Target, an HPt (histidine-containing phosphotransfer) domain-containing protein from Flavobacteriaceae: MIYNLDKINELAEGDNDFIMAVVGVFLEEVPQDLAELEVALRQKNFESVYKLAHKIKPNVDLLGMEDTRKIALNIETLGKKGKSEEAEITRLVPLLKEDINQVVSELKNDFSF

Starting antibody Fv: VH: QVELVQSGAEVKKPGESLKISCKGSGYTFTSRAIGWVRQAPGKGLEWMGIIRPSDSHVRYSPSFQGQVTISADKSISTAYLQWSSLKASDTAMYYCATRLKGSFAFAYWGQGTLVTVSS VL: DIALTQPASVSGSPGQSITISCTGTSSDVGALNFVSWYQQHPGKAPKLMIYDVSNRASGVSNRFSGSKSGNTASLTISGLQAEDEADYYCSSVDIGTSLYVFGGGTKLTVL

This is the structural model for those sequences.
């Protein structure tokens, strides 16, 4: 498993509806945010690249995906610098995508979505 | 219907101890965390901490860690906020509140307990 | 000292729309969709108006709406009425520290 629920459980304070809400939002929004980030990169819209990486980062962090969080943070930081960092951003985005695709598959299997 | 009823107003002197209460009804007490919020006169809302009543796990704001004790007695559906030694700067309104199921939002609030600490 | 940034005051005339901003960081307002808004009339407990960025609490007029962009959340009140005059607080949670945070509050005056 690429994810864990330790941080979500701390925040939930015993509220199982909260856990399901967080997982549901992740499954509905994060794949779309990633797809938009990929479009923004192809269009060389680095403002949108860093804003979308910024939005994705806390979601993967909440699922305990520390390495994935670091990738999202790097994309955000480089996107703020703009076109000069395009090559490195282009290298990192497929790594972020791989982790997100894996956790989406795992969450769908582990939760009845 | 979720209801939180707090203990009455208190007038105290510096150095005295105090324990105020928040009794929950209309829901399963252990199913919802209870937060405490301070509002000094004319000032904003400050989160003090939150307790999970099922096992009494408490998380404190750094500003209040070591300054107050948050506890609960689930057998009587009551949460507590207490000071071992009050200061004049503890003069404030104190609210308890519970979360909406599935959210961090504080949907249900007690009526507040005014604590006045003066010589 | 960790508070979300709100304007100290805003004002509007009856029937106008106003917006109150709430600016935090990437780990609180900018993280997830856990922003809430509270209305407080003098001498009263806070009342939940908006939760999870944009959901109205039960019984809240559709004149109240919420949104978020980046690290800034917004509460919009349309068709201002005299009873809307109150203090408004935003709140969020920092997912790194697990701490709740309130904004400093905004006094809304209806002229």
């Amino acid at each position: 498993m690429i994810y864990n629920l330790d941080k979500i459980n701390e925040l939930a304070e015993g509220d199982n509806d909260f856990i399901m809400a967080v997982v549901g939002v992740f499954l509905e929004e994060v794949p779309q945010d990633l797809a938009e980030l990929e479009v923004a990169l192809r269009q060389k819209n680095f403002e949108s690249v860093y804003k979308l990486a910024h939005k994705i980062k806390p979601n993967v962090d909440l699922l305990g995906m520390e390495d994935t969080r670091k990738i999202a943070l790097n994309i955000e930081t480089l996107g703020k610098k703009g076109k000069s960092e395009e090559a490195e951003i282009t290298r990192l985005v497929p790594l972020l995508k791989e982790d997100i695709n894996q956790v989406v598959s795992e969450l769908k299997n582990d939760f009845s979505f | 219907q979720v209801e939180l009823v707090q203990s009455g107003a208190e007038v105290k002197k510096p150095g005295e101890s105090l324990k105020i209460s928040c009794k929950g009804s209309g829901y399963t007490f252990t199913s919802r965390a209870i937060g405490w919020v301070r509002q000094a006169p004319g000032k904003g809302l400050e989160w003090m901490g939150i307790i999970r009543p099922s096992d009494s796990h408490v998380r404190y704001s750094p500003s209040f860690q070591g300054q107050v004790t948050i506890s609960a007695d689930k057998s009587i559906s009551t949460a507590y906020l207490q000071w071992s030694s009050l200061k004049a700067s503890d003069t404030a309104m104190y609210y308890c509140a519970t979360r909406l199921k599935g959210s961090f939002a504080f949907a249900y609030w007690g009526q507040g307990t005014l604590v006045t600490v003066s010589s | 000292d960790i508070a979300l940034t709100q304007p100290a005051s805003v004002s509007g005339s009856p029937g106008q729309s106003i917006t109150i901003s709430c600016t935090g960081t990437s780990s609180d307002v900018g993280a997830l969709n856990f922003v809430s808004w509270y209305q407080q009339h003098p001498g009263k407990a806070p009342k939940l108006m908006i939760y999870d960025v944009s959901n109205r609490a039960s019984g809240v007029s559709n004149r109240f709406s919420g949104s978020k962009s980046g690290n800034t959340a917004s509460l919009t009140i349309s068709g201002l009425q005299a009873e809307d005059e109150a203090d408004y607080y935003c709140s969020s949670v920092d997912i790194g520290t697990s701490l709740y945070v309130f904004g400093g509050g905004t006094k809304l005056t209806v002229l």

The site centres on a target loop, Glu13, Gly14 and Asp15, and the helices around it. These supply more acids (Glu10, Asp17, Asp61), the basic Lys7 and a nonpolar surface (Leu11, Phe18, Val22, Pro58, Leu62).

Numbering is sequential along each chain and follows no antibody scheme. Each design is compared with the parent, the best design so far. Structures and outcomes alike are computed, not measured: every effect comes from comparing scores for predicted interfaces.

Q: What happens with heavy-chain Gly102Phe/Phe104Tyr and light-chain Ile95Tyr?

A: The design scores far below the parent. Originally, the heavy-chain Gly102 backbone hydrogen-bonds to target Asp15, heavy-chain Phe104 rests on target Leu11 and Phe18, and light-chain Ile95 meets target Pro58. The new complex cannot be modelled reliably. Three larger side chains may crowd the site, but none can be blamed individually.

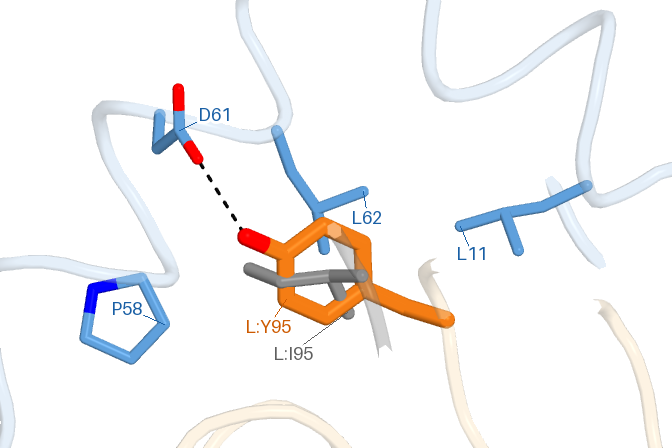
Light-chain Ile95Tyr near target Leu11, Pro58, Asp61 and Leu62, with the old side chain gray, the new one orange and target residues blue. Throughout, dashed lines are the polar contacts of just the one model drawn; the text follows the consensus of the predictions, so the two can differ.

Q: How does heavy-chain Arg59Asp fare?

A: It is predicted to bind far worse. The arginine lies against target Glu10 and forms a salt bridge with target Glu13. No dependable placement emerges for the variant, but an aspartate would presumably repel both acids.

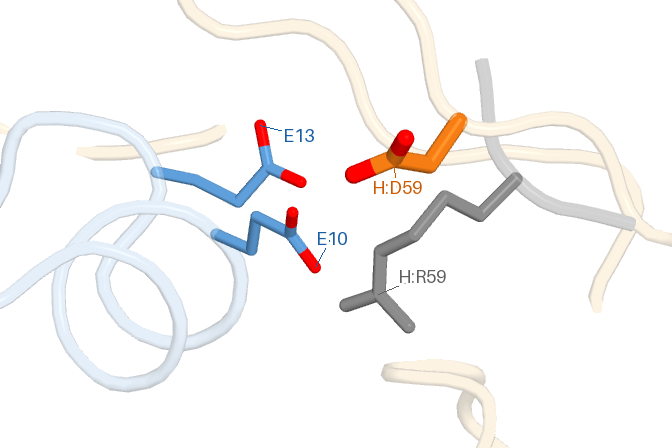
Heavy-chain Arg59Asp beside target Glu10 and Glu13.

Q: What about heavy-chain Ser103Trp with light-chain Ile95Gln?

A: The modelled interaction gets much weaker. In the parent, the serine only grazes target Asp15 and Phe18, while the isoleucine sits against target Pro58. The new arrangement is uncertain, so a poorly fitting tryptophan ring and a lost nonpolar contact both remain possible causes.

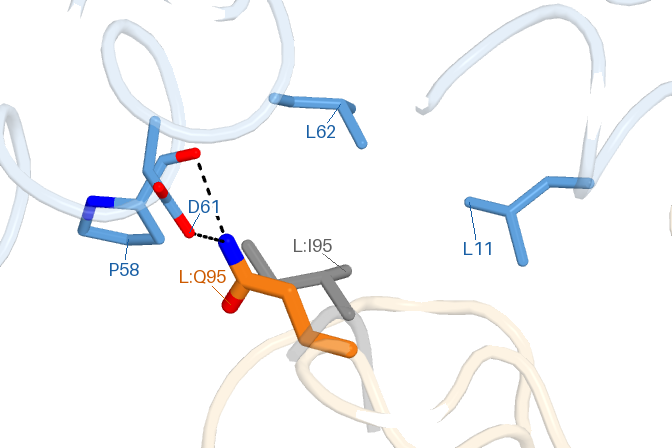
Light-chain Ile95Gln with target Leu11, Pro58, Asp61 and Leu62.

Q: What does heavy-chain Arg52Ala/Lys101Leu do?

A: It is inferior by the score. Heavy-chain Arg52 forms a salt bridge with target Glu13, and heavy-chain Lys101 lies just within reach of target Asp15 and Asp17. The variant's own contacts are unclear, but removing two positive charges plausibly makes a poorer match to this acidic surface.

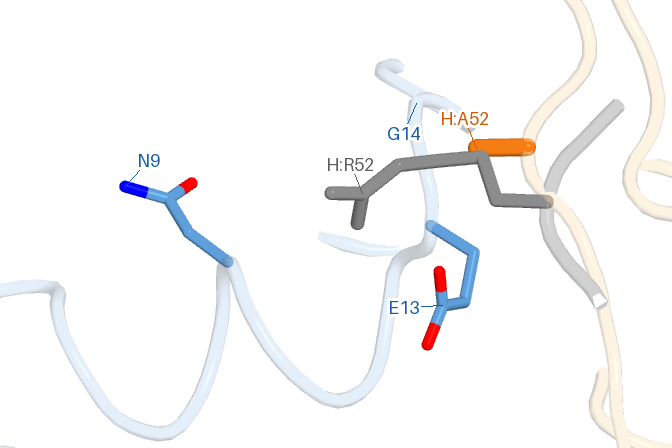
Heavy-chain Arg52Ala near target Asn9, Glu13 and Gly14.

Q: And heavy-chain Arg52Gly with light-chain Leu32Ala?

A: The pair is predicted to weaken binding. Glycine cannot reproduce the arginine's salt bridge to target Glu13, and alanine has less reach than the leucine that meets target Asn59 and Leu62. Either loss could matter, and there is no trustworthy model of the complex to consult.

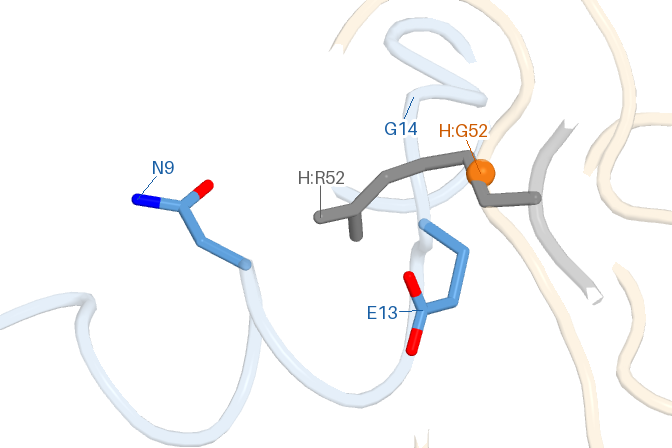
Heavy-chain Arg52Gly near target Asn9, Glu13 and Gly14.

Q: How does heavy-chain Gly102Lys/Ser103Met compare?

A: It scores far below the parent. The glycine's backbone hydrogen-bonds to target Asp15, while the serine makes only marginal contact. The variant's binding geometry is unresolved. Both designs that replace this glycine fare badly, suggesting that the loop needs its small size or flexibility, though neither tests it alone.

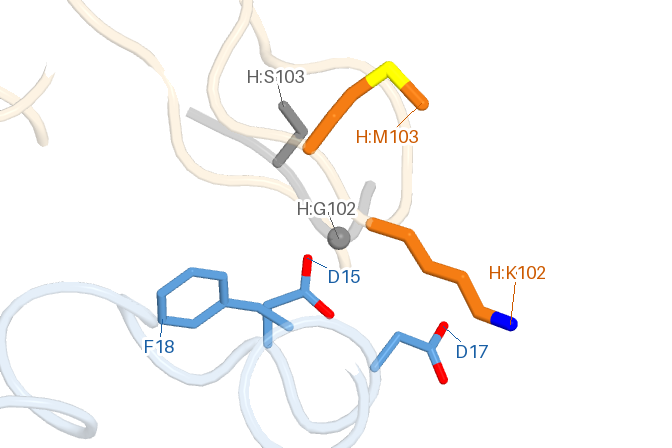
Heavy-chain Gly102Lys/Ser103Met beside target Asp15, Asp17 and Phe18.

Q: What follows from heavy-chain Phe104Leu with light-chain Val93Leu?

A: This design is predicted to bind far better and becomes the parent. Heavy-chain Leu104 keeps the phenylalanine's contacts with target Leu11 and Phe18, and light-chain Leu93 presses against target Leu11, which valine hardly reaches. Light-chain Leu32 now meets target Pro58, while light-chain Ser98 and the light-chain Ile95 backbone gain hydrogen bonds to target Lys7. The reshaped nonpolar surface may seat the antibody more snugly, but the credit cannot be divided between the replacements.

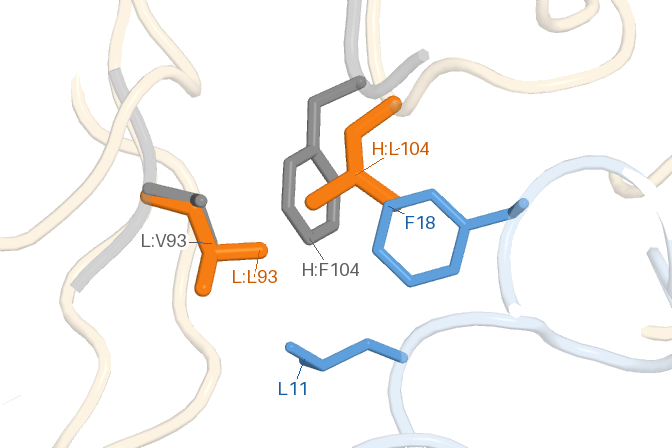
Heavy-chain Phe104Leu and light-chain Val93Leu with target Leu11 and Phe18.

Q: What is the effect of heavy-chain Arg52Phe with light-chain Ser26Gly/Ser98Arg?

A: The modelled interaction becomes far weaker, and the antibody docks differently. Heavy-chain position 52 gives up its salt bridge to target Glu13, its new ring lying against target Asp15. Light-chain position 98 trades hydrogen bonds to target Lys7 and Glu10 for a salt bridge with Glu13, a hydrogen bond to the Leu11 backbone and contact with Leu11 and Phe18. Light-chain position 26 loses a faint contact with target His54. The new contacts apparently do not make up for the original arrangement.

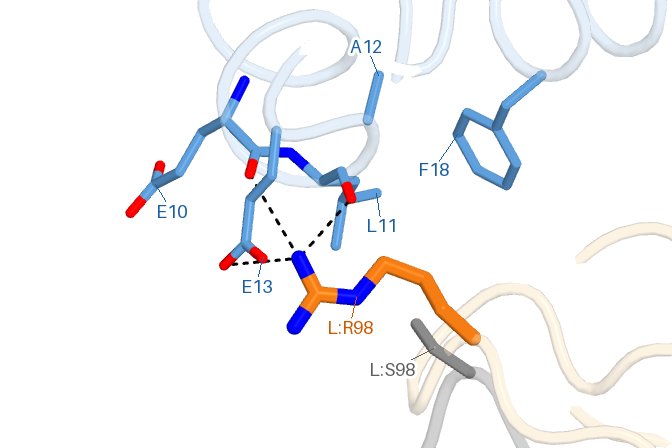
Light-chain Ser98Arg, with the old binder laid onto the new pose, near target Glu10, Leu11, Glu13 and Phe18.

Q: Where does heavy-chain Leu100Gln with light-chain Ser26Thr/Leu93His land?

A: It scores about level with the parent, which is retained. Either residue at heavy-chain position 100 merely brushes target Asp15, and light-chain Thr26 makes no consistent contact. Light-chain His93 meets target Leu11 as leucine does. Both hydrogen bonds to target Lys7 vanish, perhaps offset by new packing against target Leu62 and Glu10.

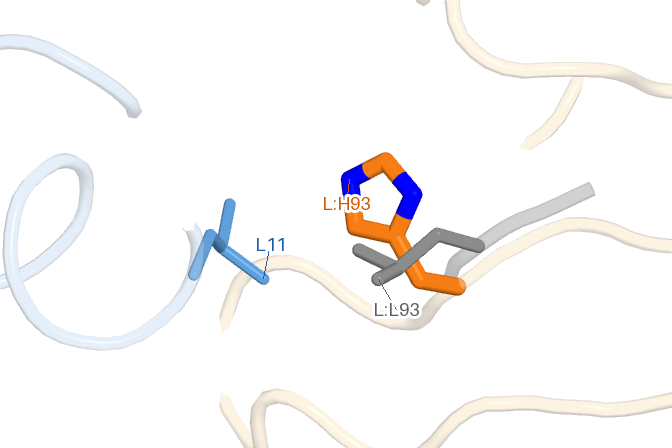
Light-chain Leu93His beside target Leu11.

Q: What comes of heavy-chain Arg59His with light-chain Gly30Ser?

A: The design is far inferior by the score. Histidine hydrogen-bonds to target Glu10 and Glu13 but, being mostly neutral, does not replace the arginine's salt bridge. The serine settles against target Pro58, while light-chain Leu32 loses target Pro58 and Asn59, among other shifts. The missing charge is a likely cause, in keeping with heavy-chain Arg59Asp, though the light-chain changes may contribute.

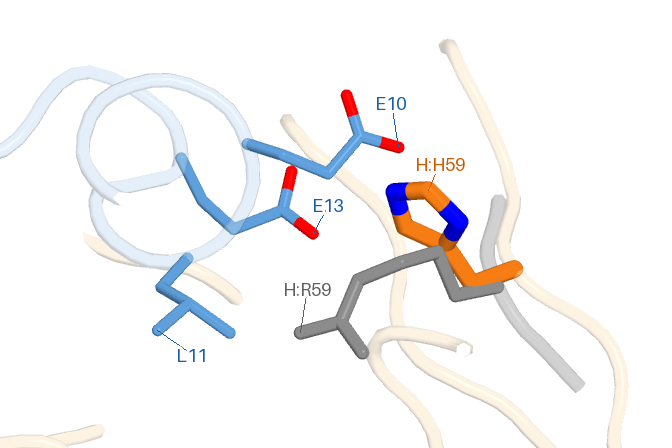
Heavy-chain Arg59His with target Glu10, Leu11 and Glu13.

Q: How does light-chain Leu93Val/Gly96Asp/Ser98Leu perform?

A: It scores above the parent, and all three replacements carry forward. Light-chain Leu98 exchanges the serine's hydrogen bonds for packing against target Lys7, Glu10 and Leu11; even charged residues have carbon stems that a leucine can cover. The restored valine scarcely reaches target Leu11, and the aspartate, replacing a glycine near target Lys7, brings a like charge close to target Asp61. The new packing may outweigh these apparent costs, but no design isolates it.

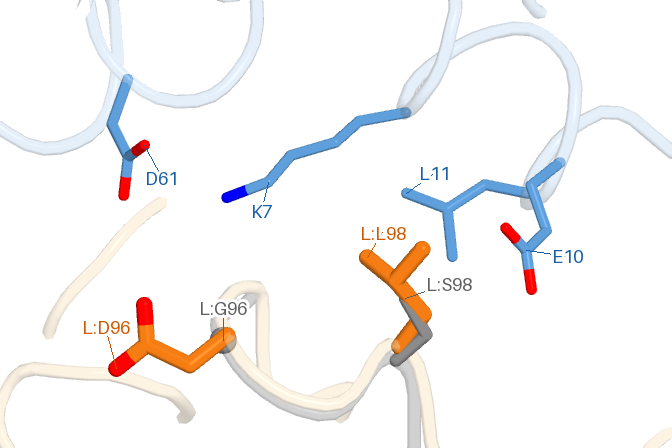
Light-chain Gly96Asp/Ser98Leu with target Lys7, Glu10, Leu11 and Asp61.

Q: What about light-chain Ala31Arg/Leu98Tyr?

A: Predicted binding is much worse. Where alanine only skims target Pro58, arginine forms a salt bridge with target Asp61 but also approaches the target's positive Lys7 and Arg69. Tyrosine contacts the same residues as leucine, yet the light-chain Ile95 backbone loses its hydrogen bond to target Lys7. Repulsion, the larger ring or both may be responsible.

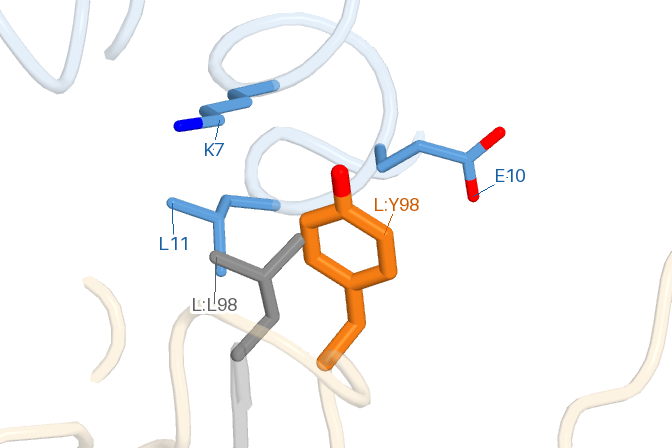
Light-chain Leu98Tyr against target Lys7, Glu10 and Leu11.

Q: What does heavy-chain Arg99Ile do by itself?

A: It is predicted to weaken binding greatly. The arginine hydrogen-bonds to the backbone of target Leu11 and Ala12 and lies against target Glu13, whereas isoleucine makes no lasting contact. The position seems to need a long side chain able to donate hydrogen bonds to carbonyls at the end of the target helix.

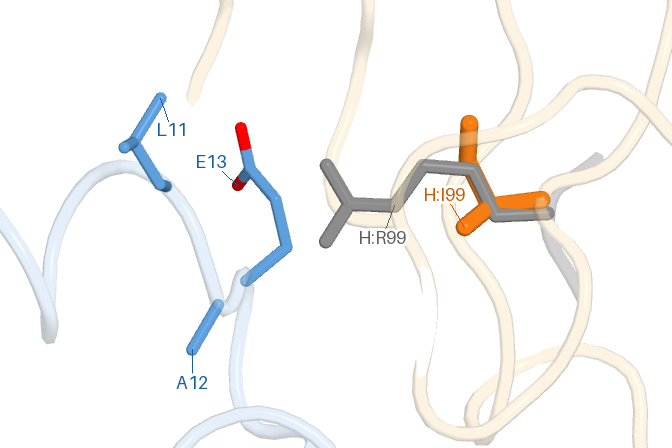
Heavy-chain Arg99Ile near target Leu11, Ala12 and Glu13.

Q: And heavy-chain Ser103Lys alone?

A: The modelled interaction gets stronger, making this the new parent. Like the serine, the lysine only grazes target Asp15 and Phe18, so its own contacts do not explain the gain. Nearby, heavy-chain Lys101 gains a salt bridge with target Asp17, although light-chain Leu32 loses some packing. The replacement may reposition the loop or add longer-range attraction to the target's acids.

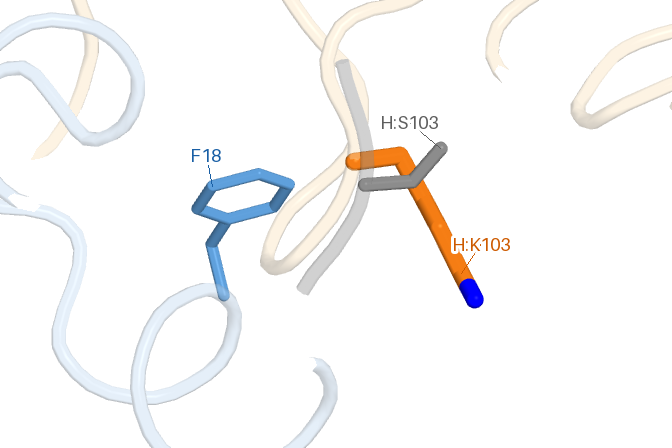
Heavy-chain Ser103Lys near target Phe18.

Q: How does heavy-chain Arg59Tyr/Lys101Arg fare?

A: It falls far below the parent by the score. Tyrosine still rests on target Glu10 but loses the arginine's salt bridges to Glu10 and Glu13 and its hydrogen bond to the Glu10 backbone. Heavy-chain Arg101 pairs with target Asp17 only, where lysine also pairs with Asp15. Lost charge pairing at either position could account for the drop.

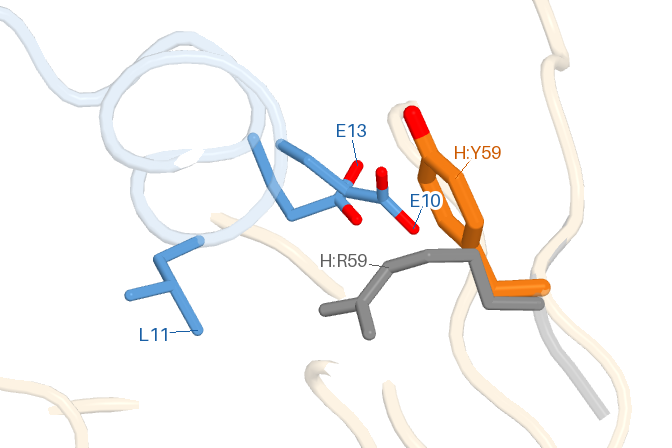
Heavy-chain Arg59Tyr with target Glu10, Leu11 and Glu13.

Q: What is the result of heavy-chain His57Lys?

A: The score is essentially unchanged, and the parent stays. Histidine has only a glancing contact with target Glu13, while lysine forms a salt bridge with target Glu10. That acid already pairs with heavy-chain Arg59, which may be why another partner adds little.

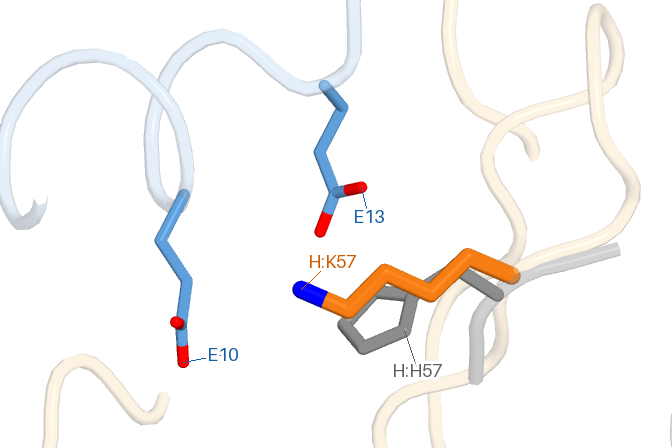
Heavy-chain His57Lys beside target Glu10 and Glu13.

Q: What happens with heavy-chain Lys101Arg/Ala105Gly and light-chain Leu32Gly?

A: The design is predicted to bind far worse. Arginine again keeps the salt bridge to target Asp17 and loses the one to Asp15. Light-chain Gly32 gives up the leucine's contact with target Leu62, though light-chain Phe34 now reaches that residue. Heavy-chain position 105 has no stable target contact either way, so any effect there is probably indirect. These contributions cannot be separated.

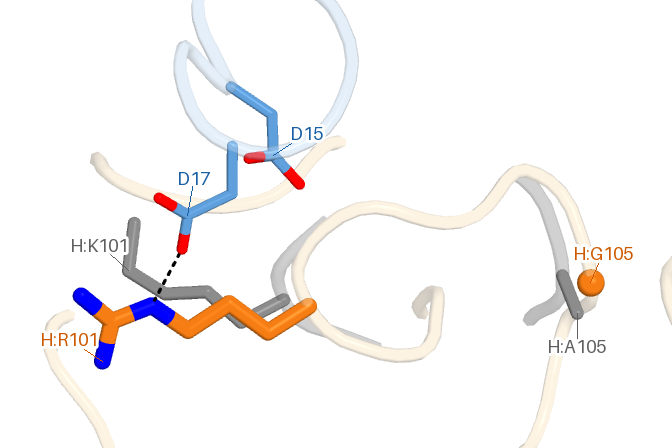
Heavy-chain Lys101Arg/Ala105Gly with target Asp15 and Asp17.

The best design overall carries heavy-chain Ser103Lys/Phe104Leu and light-chain Gly96Asp/Ser98Leu, with light-chain position 93 back at valine. It scores far above the start, and its interface is predicted with confidence.

Its sequence: VH: QVELVQSGAEVKKPGESLKISCKGSGYTFTSRAIGWVRQAPGKGLEWMGIIRPSDSHVRYSPSFQGQVTISADKSISTAYLQWSSLKASDTAMYYCATRLKGKLAFAYWGQGTLVTVSS VL: DIALTQPASVSGSPGQSITISCTGTSSDVGALNFVSWYQQHPGKAPKLMIYDVSNRASGVSNRFSGSKSGNTASLTISGLQAEDEADYYCSSVDIDTLLYVFGGGTKLTVL

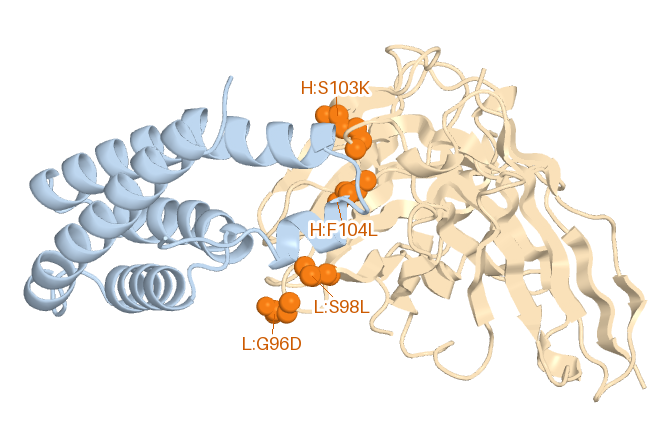
The final complex, with the target pale blue, the binder pale orange and side chains that differ from the start as orange spheres.

The predictions favor a binder that surrounds the target's acidic loop with well-placed positive charge. Heavy-chain Arg52 and Arg59 pair with target Glu13, the latter also with Glu10, and heavy-chain Arg99 holds the adjacent target backbone. Facing target Asp15 and Asp17, the favored heavy-chain residues are Lys101, Gly102 for its backbone hydrogen bond, and Lys103, which seems to help indirectly.

On the nonpolar side, they favor medium-sized aliphatic side chains: heavy-chain Leu104 on target Leu11 and Phe18, light-chain Leu98 across target Lys7, Glu10 and Leu11, light-chain Ile95 on target Pro58, and light-chain Leu32 on target Leu62. These preferences are less certain because they come from combined replacements.

The predictions argue most clearly against replacing the three heavy-chain arginines. More tentatively, they disfavor a large side chain at heavy-chain position 102, arginine at heavy-chain position 101, shortening light-chain Leu32, and putting positive charge beside target Lys7 and Arg69.